# Substitutions in a minibinder against a bacterial TfoX N-terminal domain-containing protein

The surface this binder covers on its target, a bacterial TfoX N-terminal domain-containing protein, is built from strands and their connecting loops. It presents a pair of adjacent phenylalanines, a loop bearing tyrosine, phenylalanine and proline, and several charged side chains.

Target sequence: MAEPYLERLVTMVGGARPKTSRGVRLQCRHFFSGAALYANGTICASLTPVGFAVKLSQESRAALLRDGRGKPLRYFEGGPIKKEYVLLSAAVLAEPAAVRAFLRESIRYATSGRQTRPTRR

Starting minibinder, 83 residues: SEEELAKRVYRKFMRYEKRKYGATLKDFVKEEIDKEQFEASFYLFLGKNKKLIKGMTEGEIARLAELAYKEYLRQVKKYKASQ

A model of the two together, with the target as the first chain:
């Protein structure tokens, strides 16, 4: 079981829930080697052995990549990048309030009804 | 064939997940793993078993993962039919 990841994710999400938009249904689900958060059935974050990753708008991801608070998500060196996610840095993870803020942003992004705009510079 | 390769790699993946995390097919029959989550675990496995993808391009690795996910879905269907 992915026991440590599911419990950890549930705790992180519980800390973010009080300021989450009303009417949003949050569910944590385990999978083989990790756990993921779904907002109204749409995946928005995951916790795996490589770390904690969140789906955010392209603009938010770009900012995090520029300032080093995030990295591209790959599951192994040389593997495909999961472009819709950003892997949050250890420094961000050390700040529970920052983690909660990114979780809330990711939940808002996932539930906004926005279409993906796969434009890259 | 790429399908036979994917089935073989999928079986290795499932053995690895059982040994490493205690996870089995039965755990994910009622709440099926979606493609994104399957790929996450599958890529993590490939990263620990890079000999399986030696010489493959990113596109070939993505195709392997797609076929392995289809095999997962076939196995879920087979399990349900045996109930």
């Amino acid at each position: 079981m992915a026991e440590p990841y599911l419990e950890r994710l549930v705790t992180m999400v519980g800390g973010a829930r009080p300021k989450t938009s009303r009417g949003v249904r949050l569910q944590c689900r385990h999978f083989f080697s990790g756990a993921a958060l779904y907002a109204n059935g749409t995946i928005c974050a995951s916790l795996t052995p490589v770390g904690f990753a969140v789906k955010l708008s392209q603009e938010s991801r770009a900012a995090l990549l520029r300032d080093g608070r995030g990295k591209p998500l790959r599951y192994f060196e040389g593997g495909p990048i999961k472009k819709e996610y950003v892997l949050l840095s250890a420094a961000v993870l050390a700040e529970p309030a920052a983690v909660r803020a990114f979780l809330r942003e990711s939940i808002r992004y996932a539930t906004s009804g926005r279409q993906t705009r796969p434009t890259r510079r | 064939s790429e399908e036979e390769l994917a089935k073989r790699v999928y079986r290795k993946f499932m053995r690895y997940e059982k040994r490493k995390y205690g996870a089995t097919l039965k755990d994910f029959v009622k709440e099926e793993i979606d493609k994104e989550q399957f790929e996450a675990s599958f890529y993590l496995f490939l990263g620990k078993n890079k000999k399986l993808i030696k010489g493959m391009t990113e596109g070939e690795i993505a195709r392997l993962a797609e076929l392995a996910y289809k095999e997962y879905l076939r196995q879920v269907k087979k399990y349900k039919a045996s109930q």

All structures and outcomes here are computed, with each effect drawn from a comparison of predicted interfaces and none measured. Target residues are always labelled as such; the rest are the binder's.

At the start, binder helices 1 and 2 gather around target F32, while helix 3 runs from target K55 and Y85 toward target Y75 and F76. Each candidate is compared with its parent, the best design up to that point.

## D27→E/L46→M

D27 in helix 2 has no stable partner, and L46 in helix 3 rests on target F76. If we introduce D27→E/L46→M, predicted binding holds steady, and the parent stays. E27 only grazes target M1 and H30, and M46 only brushes target F76, suggesting that leucine's exact fit there matters little.

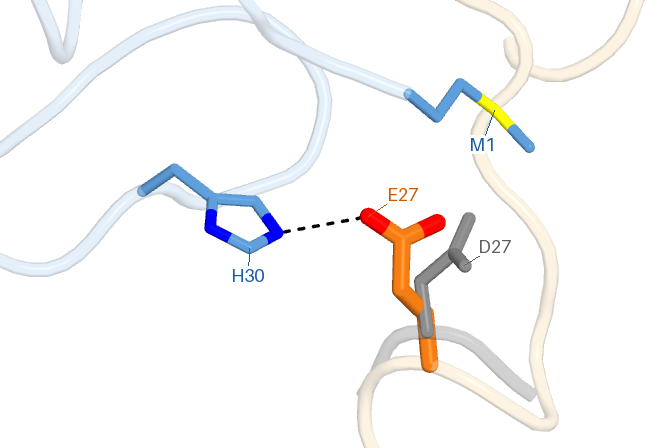
D27→E beside target M1 and H30, with the old side chain gray, the new one orange and target residues blue. The close-ups each come from a single predicted structure, whose polar contacts are dashed; the text goes by what most predictions agree on, which may be fewer bonds.

## F28→I/L46→V

F28 in helix 2 lies across target H30, F31 and F32, while L46 meets target F76. The F28→I/L46→V variant is predicted to bind no differently from the parent and is set aside. I28 reaches only target F32, and V46 still meets target F76. Smaller hydrophobic residues apparently suffice at both sites.

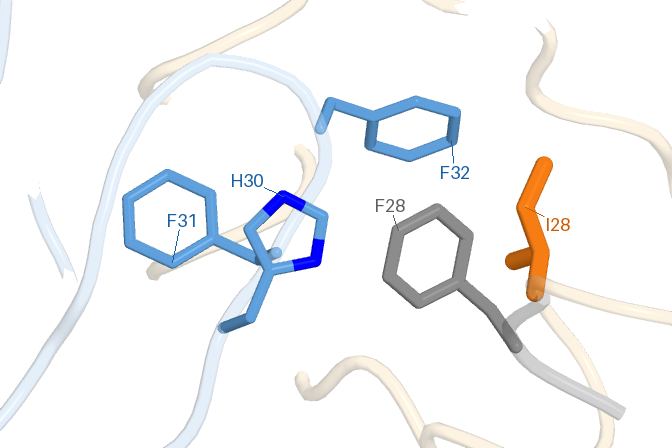
F28→I with target H30, F31 and F32.

## L44→A

L44 in helix 3 sits against target P49 and Y75. In the presence of L44→A, modelled binding appears diminished, so leucine stays. Alanine loses the proline and scarcely reaches the tyrosine, probably leaving this nonpolar patch poorly covered.

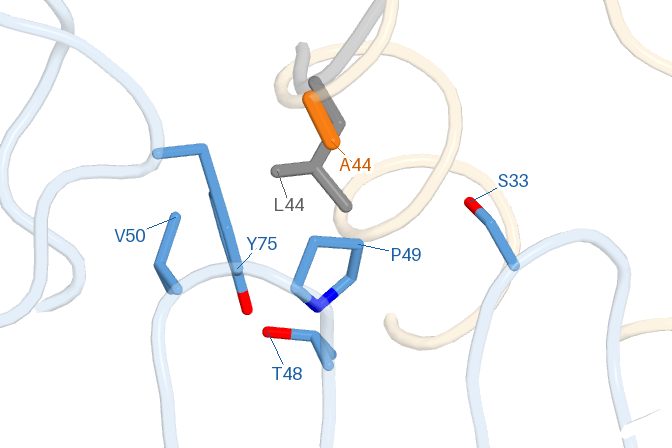
L44→A near target P49 and Y75.

## Y21→L/L44→Y

Y21 in helix 1 touches target S33, and L44 spans target P49 and Y75. Per the model, binding after Y21→L/L44→Y moves neither up nor down, and the parent stands. L21 shifts to target F32, while E17 and K20 gain hydrogen bonds to target S33. Y44 keeps target P49 but trades target Y75 for V50. Gains and losses may cancel.

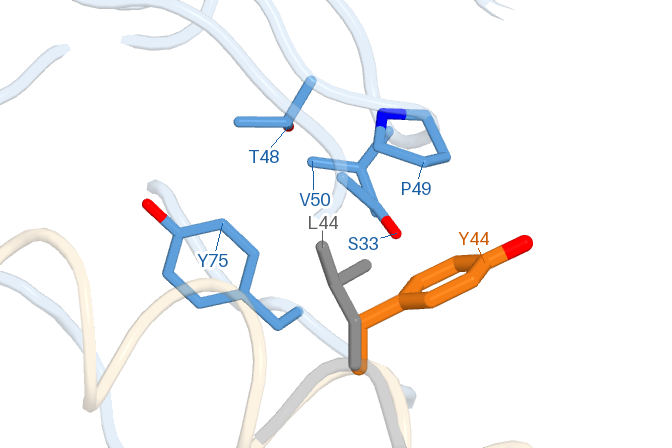
L44→Y among target P49, V50 and Y75.

## F13→I/G47→W

F13 in helix 1 leans on target F32, and G47 in helix 3 skims target F76. Assessed against the target, the F13→I/G47→W variant is predicted to bind far less strongly than the parent and is dropped. W47 lies against target F76, but I13 and M14 lose target F32, and F28 loses target H30 and F31. Bulk replacing glycine may displace the binder, though neither substitution is tested alone.

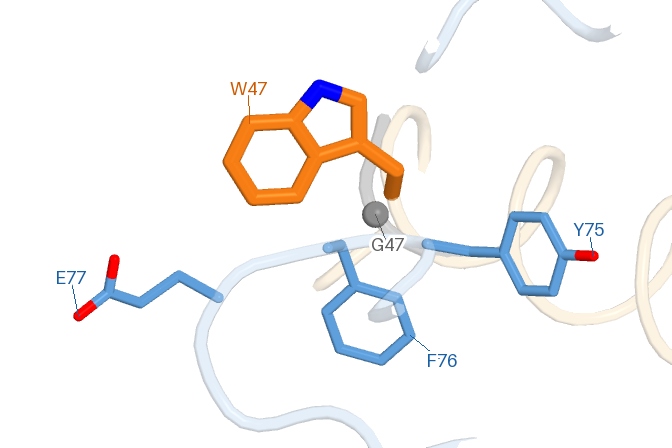
G47→W beside target Y75, F76 and E77.

## G47→K/K50→Y

G47 lightly touches target F76, and K50 in the following loop grazes target F76 and E77. If we introduce G47→K/K50→Y, we see much looser predicted binding, and keep the parent. K47 contacts target F76, while Y50 finds no lasting partner. With two large losses sharing a substitution at 47, glycine plausibly allows a close approach, although the accompanying changes could contribute.

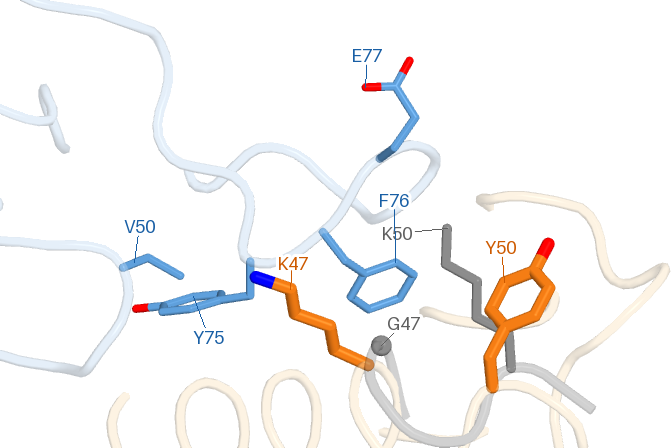
G47→K/K50→Y with target V50, Y75, F76 and E77.

## F28→Y/L46→G

F28 covers target H30 through F32, and L46 adjoins target F76. The F28→Y/L46→G variant is a weaker predicted binder than the parent and is discarded. Y28 keeps its packing and adds hydrogen bonds to target H30 and the target F32 backbone. G46 loses contact, and the E39 salt bridge to target K82 disappears. Glycine may cost both packing and helix stability, but tyrosine's share is unresolved.

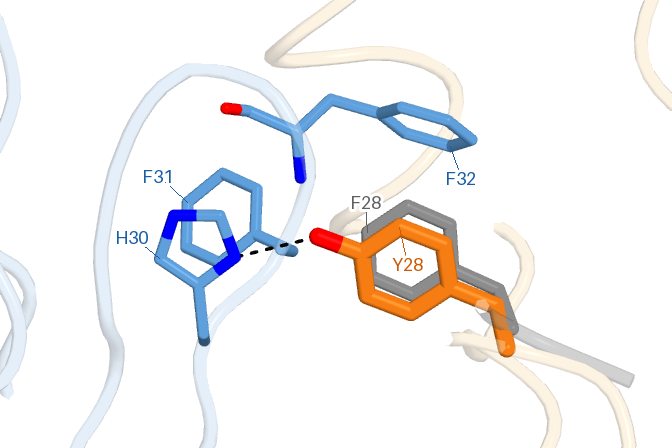
F28→Y against target H30, F31 and F32.

## F13→I/A40→Y

F13 contacts target F32, and A40 in helix 3 nestles against target F31 and Y75. With F13→I/A40→Y present, computed binding appears greatly diminished, so neither is kept. I13 disengages, Y40 exchanges target F31 for T48, and S41 loses its hydrogen bond to the target S33 backbone. Tyrosine probably overfills the alanine's space, though F13→I has now appeared in two large losses.

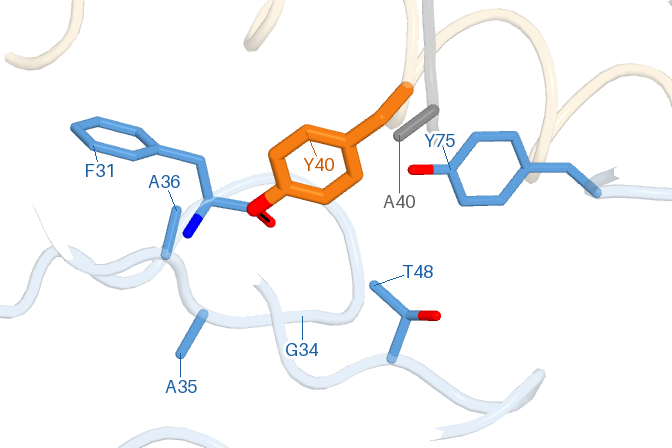
A40→Y among target F31, T48 and Y75.

## I33→E/E36→W

Loop residue I33 touches target F31 and F32. E36 in helix 3 forms a salt bridge with target K55 and a hydrogen bond with target Y85, close to the like charge of target E84. Modelled binding after I33→E/E36→W stays level, leaving the parent in place. E33 loses contact, W36 settles on target A36, I43, S46 and Y85, and E32 pairs with target R29. New packing and relief of repulsion may offset the lost interactions.

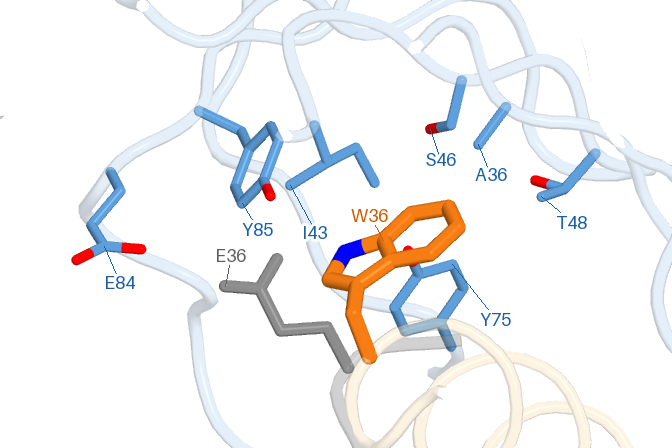
E36→W with target A36, I43, S46 and Y85.

## A23→L/D34→W

Both sites lie in loops, A23 against target F32 and D34 hydrogen-bonded to target Y38. On assessment, the A23→L/D34→W variant is expected to bind about as strongly as the parent, which is retained. L23 keeps target F32, although F13, M14 and E17 leave it. W34 lies on target Y38 and G41, so packing may stand in for the hydrogen bond.

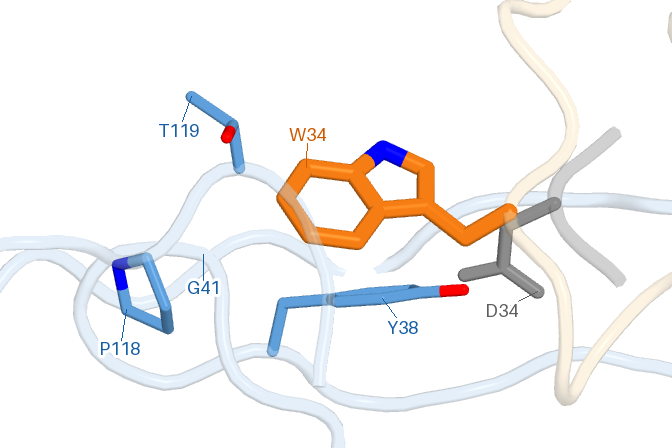
D34→W near target Y38 and G41.

## I33→M

I33, in the loop before helix 3, contacts target F31 and F32. If we introduce I33→M, we see tighter predicted binding, and this candidate becomes the parent. M33 retains only target F32, Y21 gains target M1, and S41 loses a hydrogen bond to target S33. An unbranched side chain may suit the loop better, but the contacts do not explain the gain.

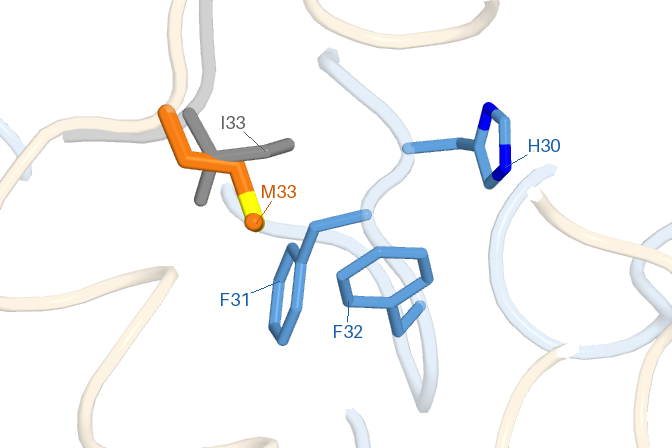
I33→M beside target H30, F31 and F32.

## F13→Q

F13 still reaches from helix 1 to target F32. The F13→Q variant is predicted to bind much like the parent and is not adopted. Q13 only brushes that ring, and Y21 loses target M1. An aromatic residue here seems dispensable, which shifts suspicion for the earlier losses toward G47→W and A40→Y without clearing isoleucine.

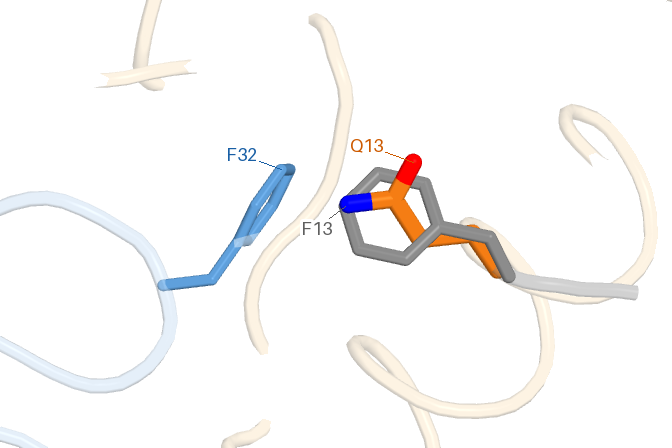
F13→Q next to target F32.

## E32→K/A65→V

Loop residue E32 grazes target R29, while A65 in helix 4 has no regular target contact. In the presence of E32→K/A65→V, modelled binding appears enhanced, and both are carried forward. K32 and E31 make backbone hydrogen bonds to target R29, and S41 regains its bond to target S33. E31 also meets target F32 as F13, M14 and E17 leave it. Lysine forms no salt bridge, so a better-seated backbone is one plausible cause. V65 stays off the target but could help through the fold.

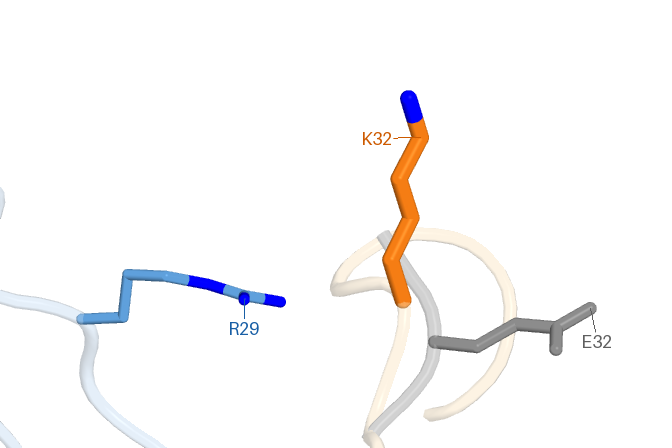
E32→K alongside target R29.

## E31→Y/A62→E

E31 in helix 2 hydrogen-bonds to target R29 and H30 and lies against target H30 and F32. A62 in helix 4 touches target P80. Per the model, binding after E31→Y/A62→E moves upward, giving a new parent. Y31 keeps the packing without those hydrogen bonds, E62 stays on target P80, and K50 gains a hydrogen bond to the target E77 backbone. A ring may complement the target's histidine and phenylalanine better than a carboxylate, though either substitution could be responsible.

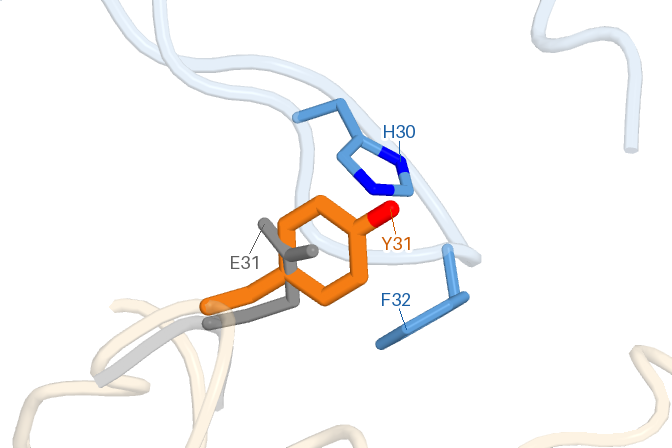
E31→Y against target H30 and F32.

## E36→S

E36 touches target I43 and bonds to target K55 and Y85, still near target E84. When assessed, the E36→S variant is predicted to bind about as strongly as the parent, so glutamate stays. Serine keeps only target I43. The polar bonds may be worth little overall once repulsion and the cost of stripping water from a charge are paid.

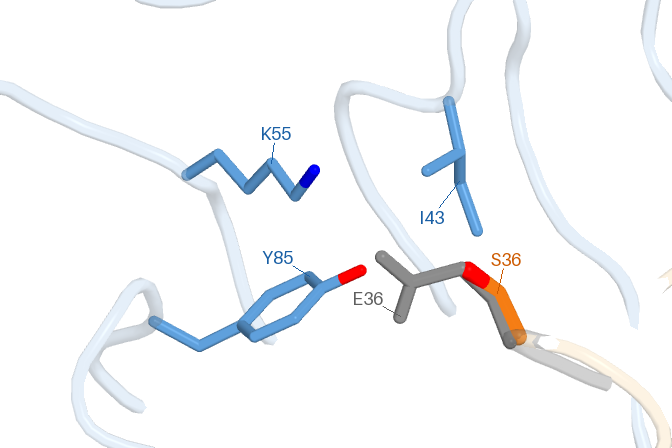
E36→S with target I43, K55 and Y85.

## E17→D/K50→R

E17 in helix 1 skims target F32, while K50 lies along target F76 and bonds to the target E77 backbone. If we introduce E17→D/K50→R, computed binding is steady, and the parent remains. D17 loses a marginal contact, and R50 reproduces both of lysine's interactions, presumably because it too offers a long chain ending in a hydrogen-bond donor.

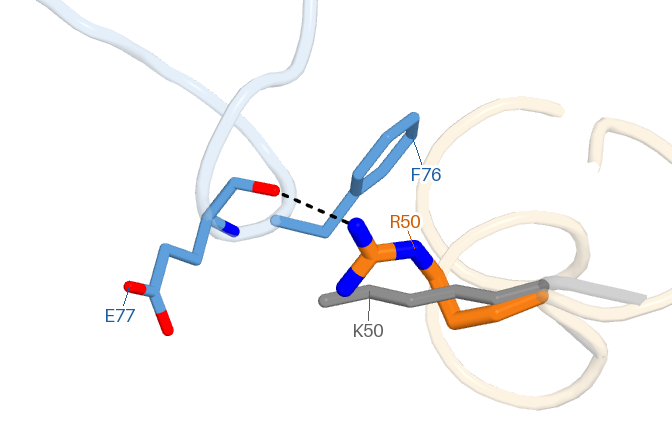
K50→R beside target F76 and E77.

## E58→M

E58 in helix 4 rests on target P80. The E58→M variant is no different from the parent in predicted binding and is passed over. Methionine spreads across target G78, G79 and P80, but this glycine-rich stretch may be too shallow to reward more hydrophobic surface.

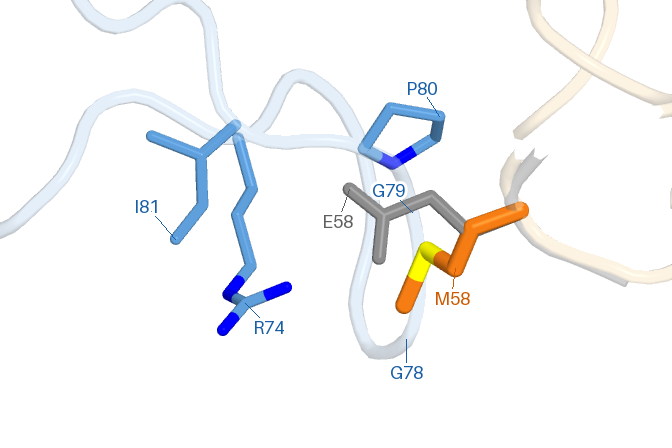
E58→M along target G78, G79 and P80.

## L44→F

L44 still contacts target P49 and Y75 from helix 3. In the presence of L44→F, predicted binding appears sharply diminished, and leucine is kept. Phenylalanine retains both partners and adds target S33, T48 and V50, so lost contact is not the explanation. Nor is size alone, since tyrosine is tolerated alongside Y21→L in the starting design. How a ring fits here may depend on the surrounding sequence.

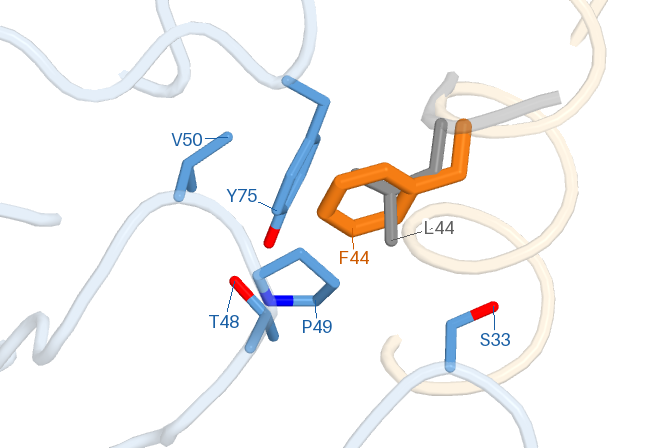
L44→F among target S33, T48, P49, V50 and Y75.

## The design with E31→Y/E32→K/I33→M/A62→E/A65→V

The best design carries these five substitutions. It is predicted to bind far better than the starting minibinder, and its interface is modelled with confidence.

Final sequence: SEEELAKRVYRKFMRYEKRKYGATLKDFVKYKMDKEQFEASFYLFLGKNKKLIKGMTEGEIERLVELAYKEYLRQVKKYKASQ

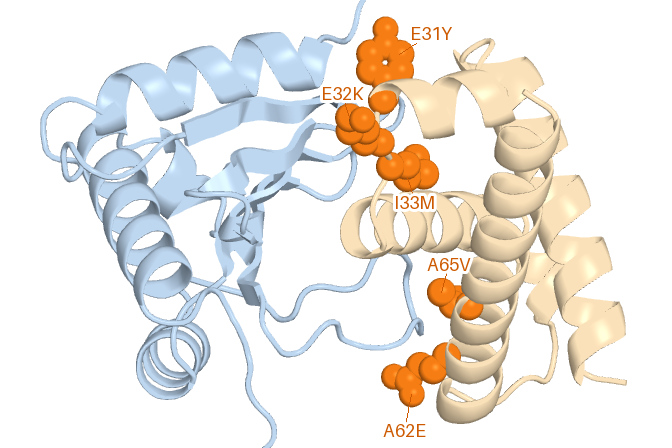
The final complex, with the target pale blue, the binder pale orange and side chains that differ from the start as orange spheres.

## What this target wants

The predictions favor a closely fitted helix 3, with small A40 against target F31 and Y75, leucine at 44 against target P49 and Y75, and glycine at 47. Target F76 is served by a hydrophobic residue at 46 and lysine or arginine at 50. D34 and Q37 hydrogen-bond to target Y38, S41 bonds to target S33, and E39 pairs with target K82, though none is tested alone.

Around target R29 through F32, the favored combination is tyrosine at 31, lysine at 32 and methionine at 33. Only methionine's benefit is isolated, as the others arrive with E62 and V65. Positions 28, 34, 36 and 58 each tolerate an alternative without predicted gain.

The predictions argue against alanine or phenylalanine at 44 and, less certainly because the substitutions are paired, against bulk at 40 or 47, glycine at 46, isoleucine at 13 and tyrosine at 50. Extra contacts alone are a poor guide to predicted binding on this surface.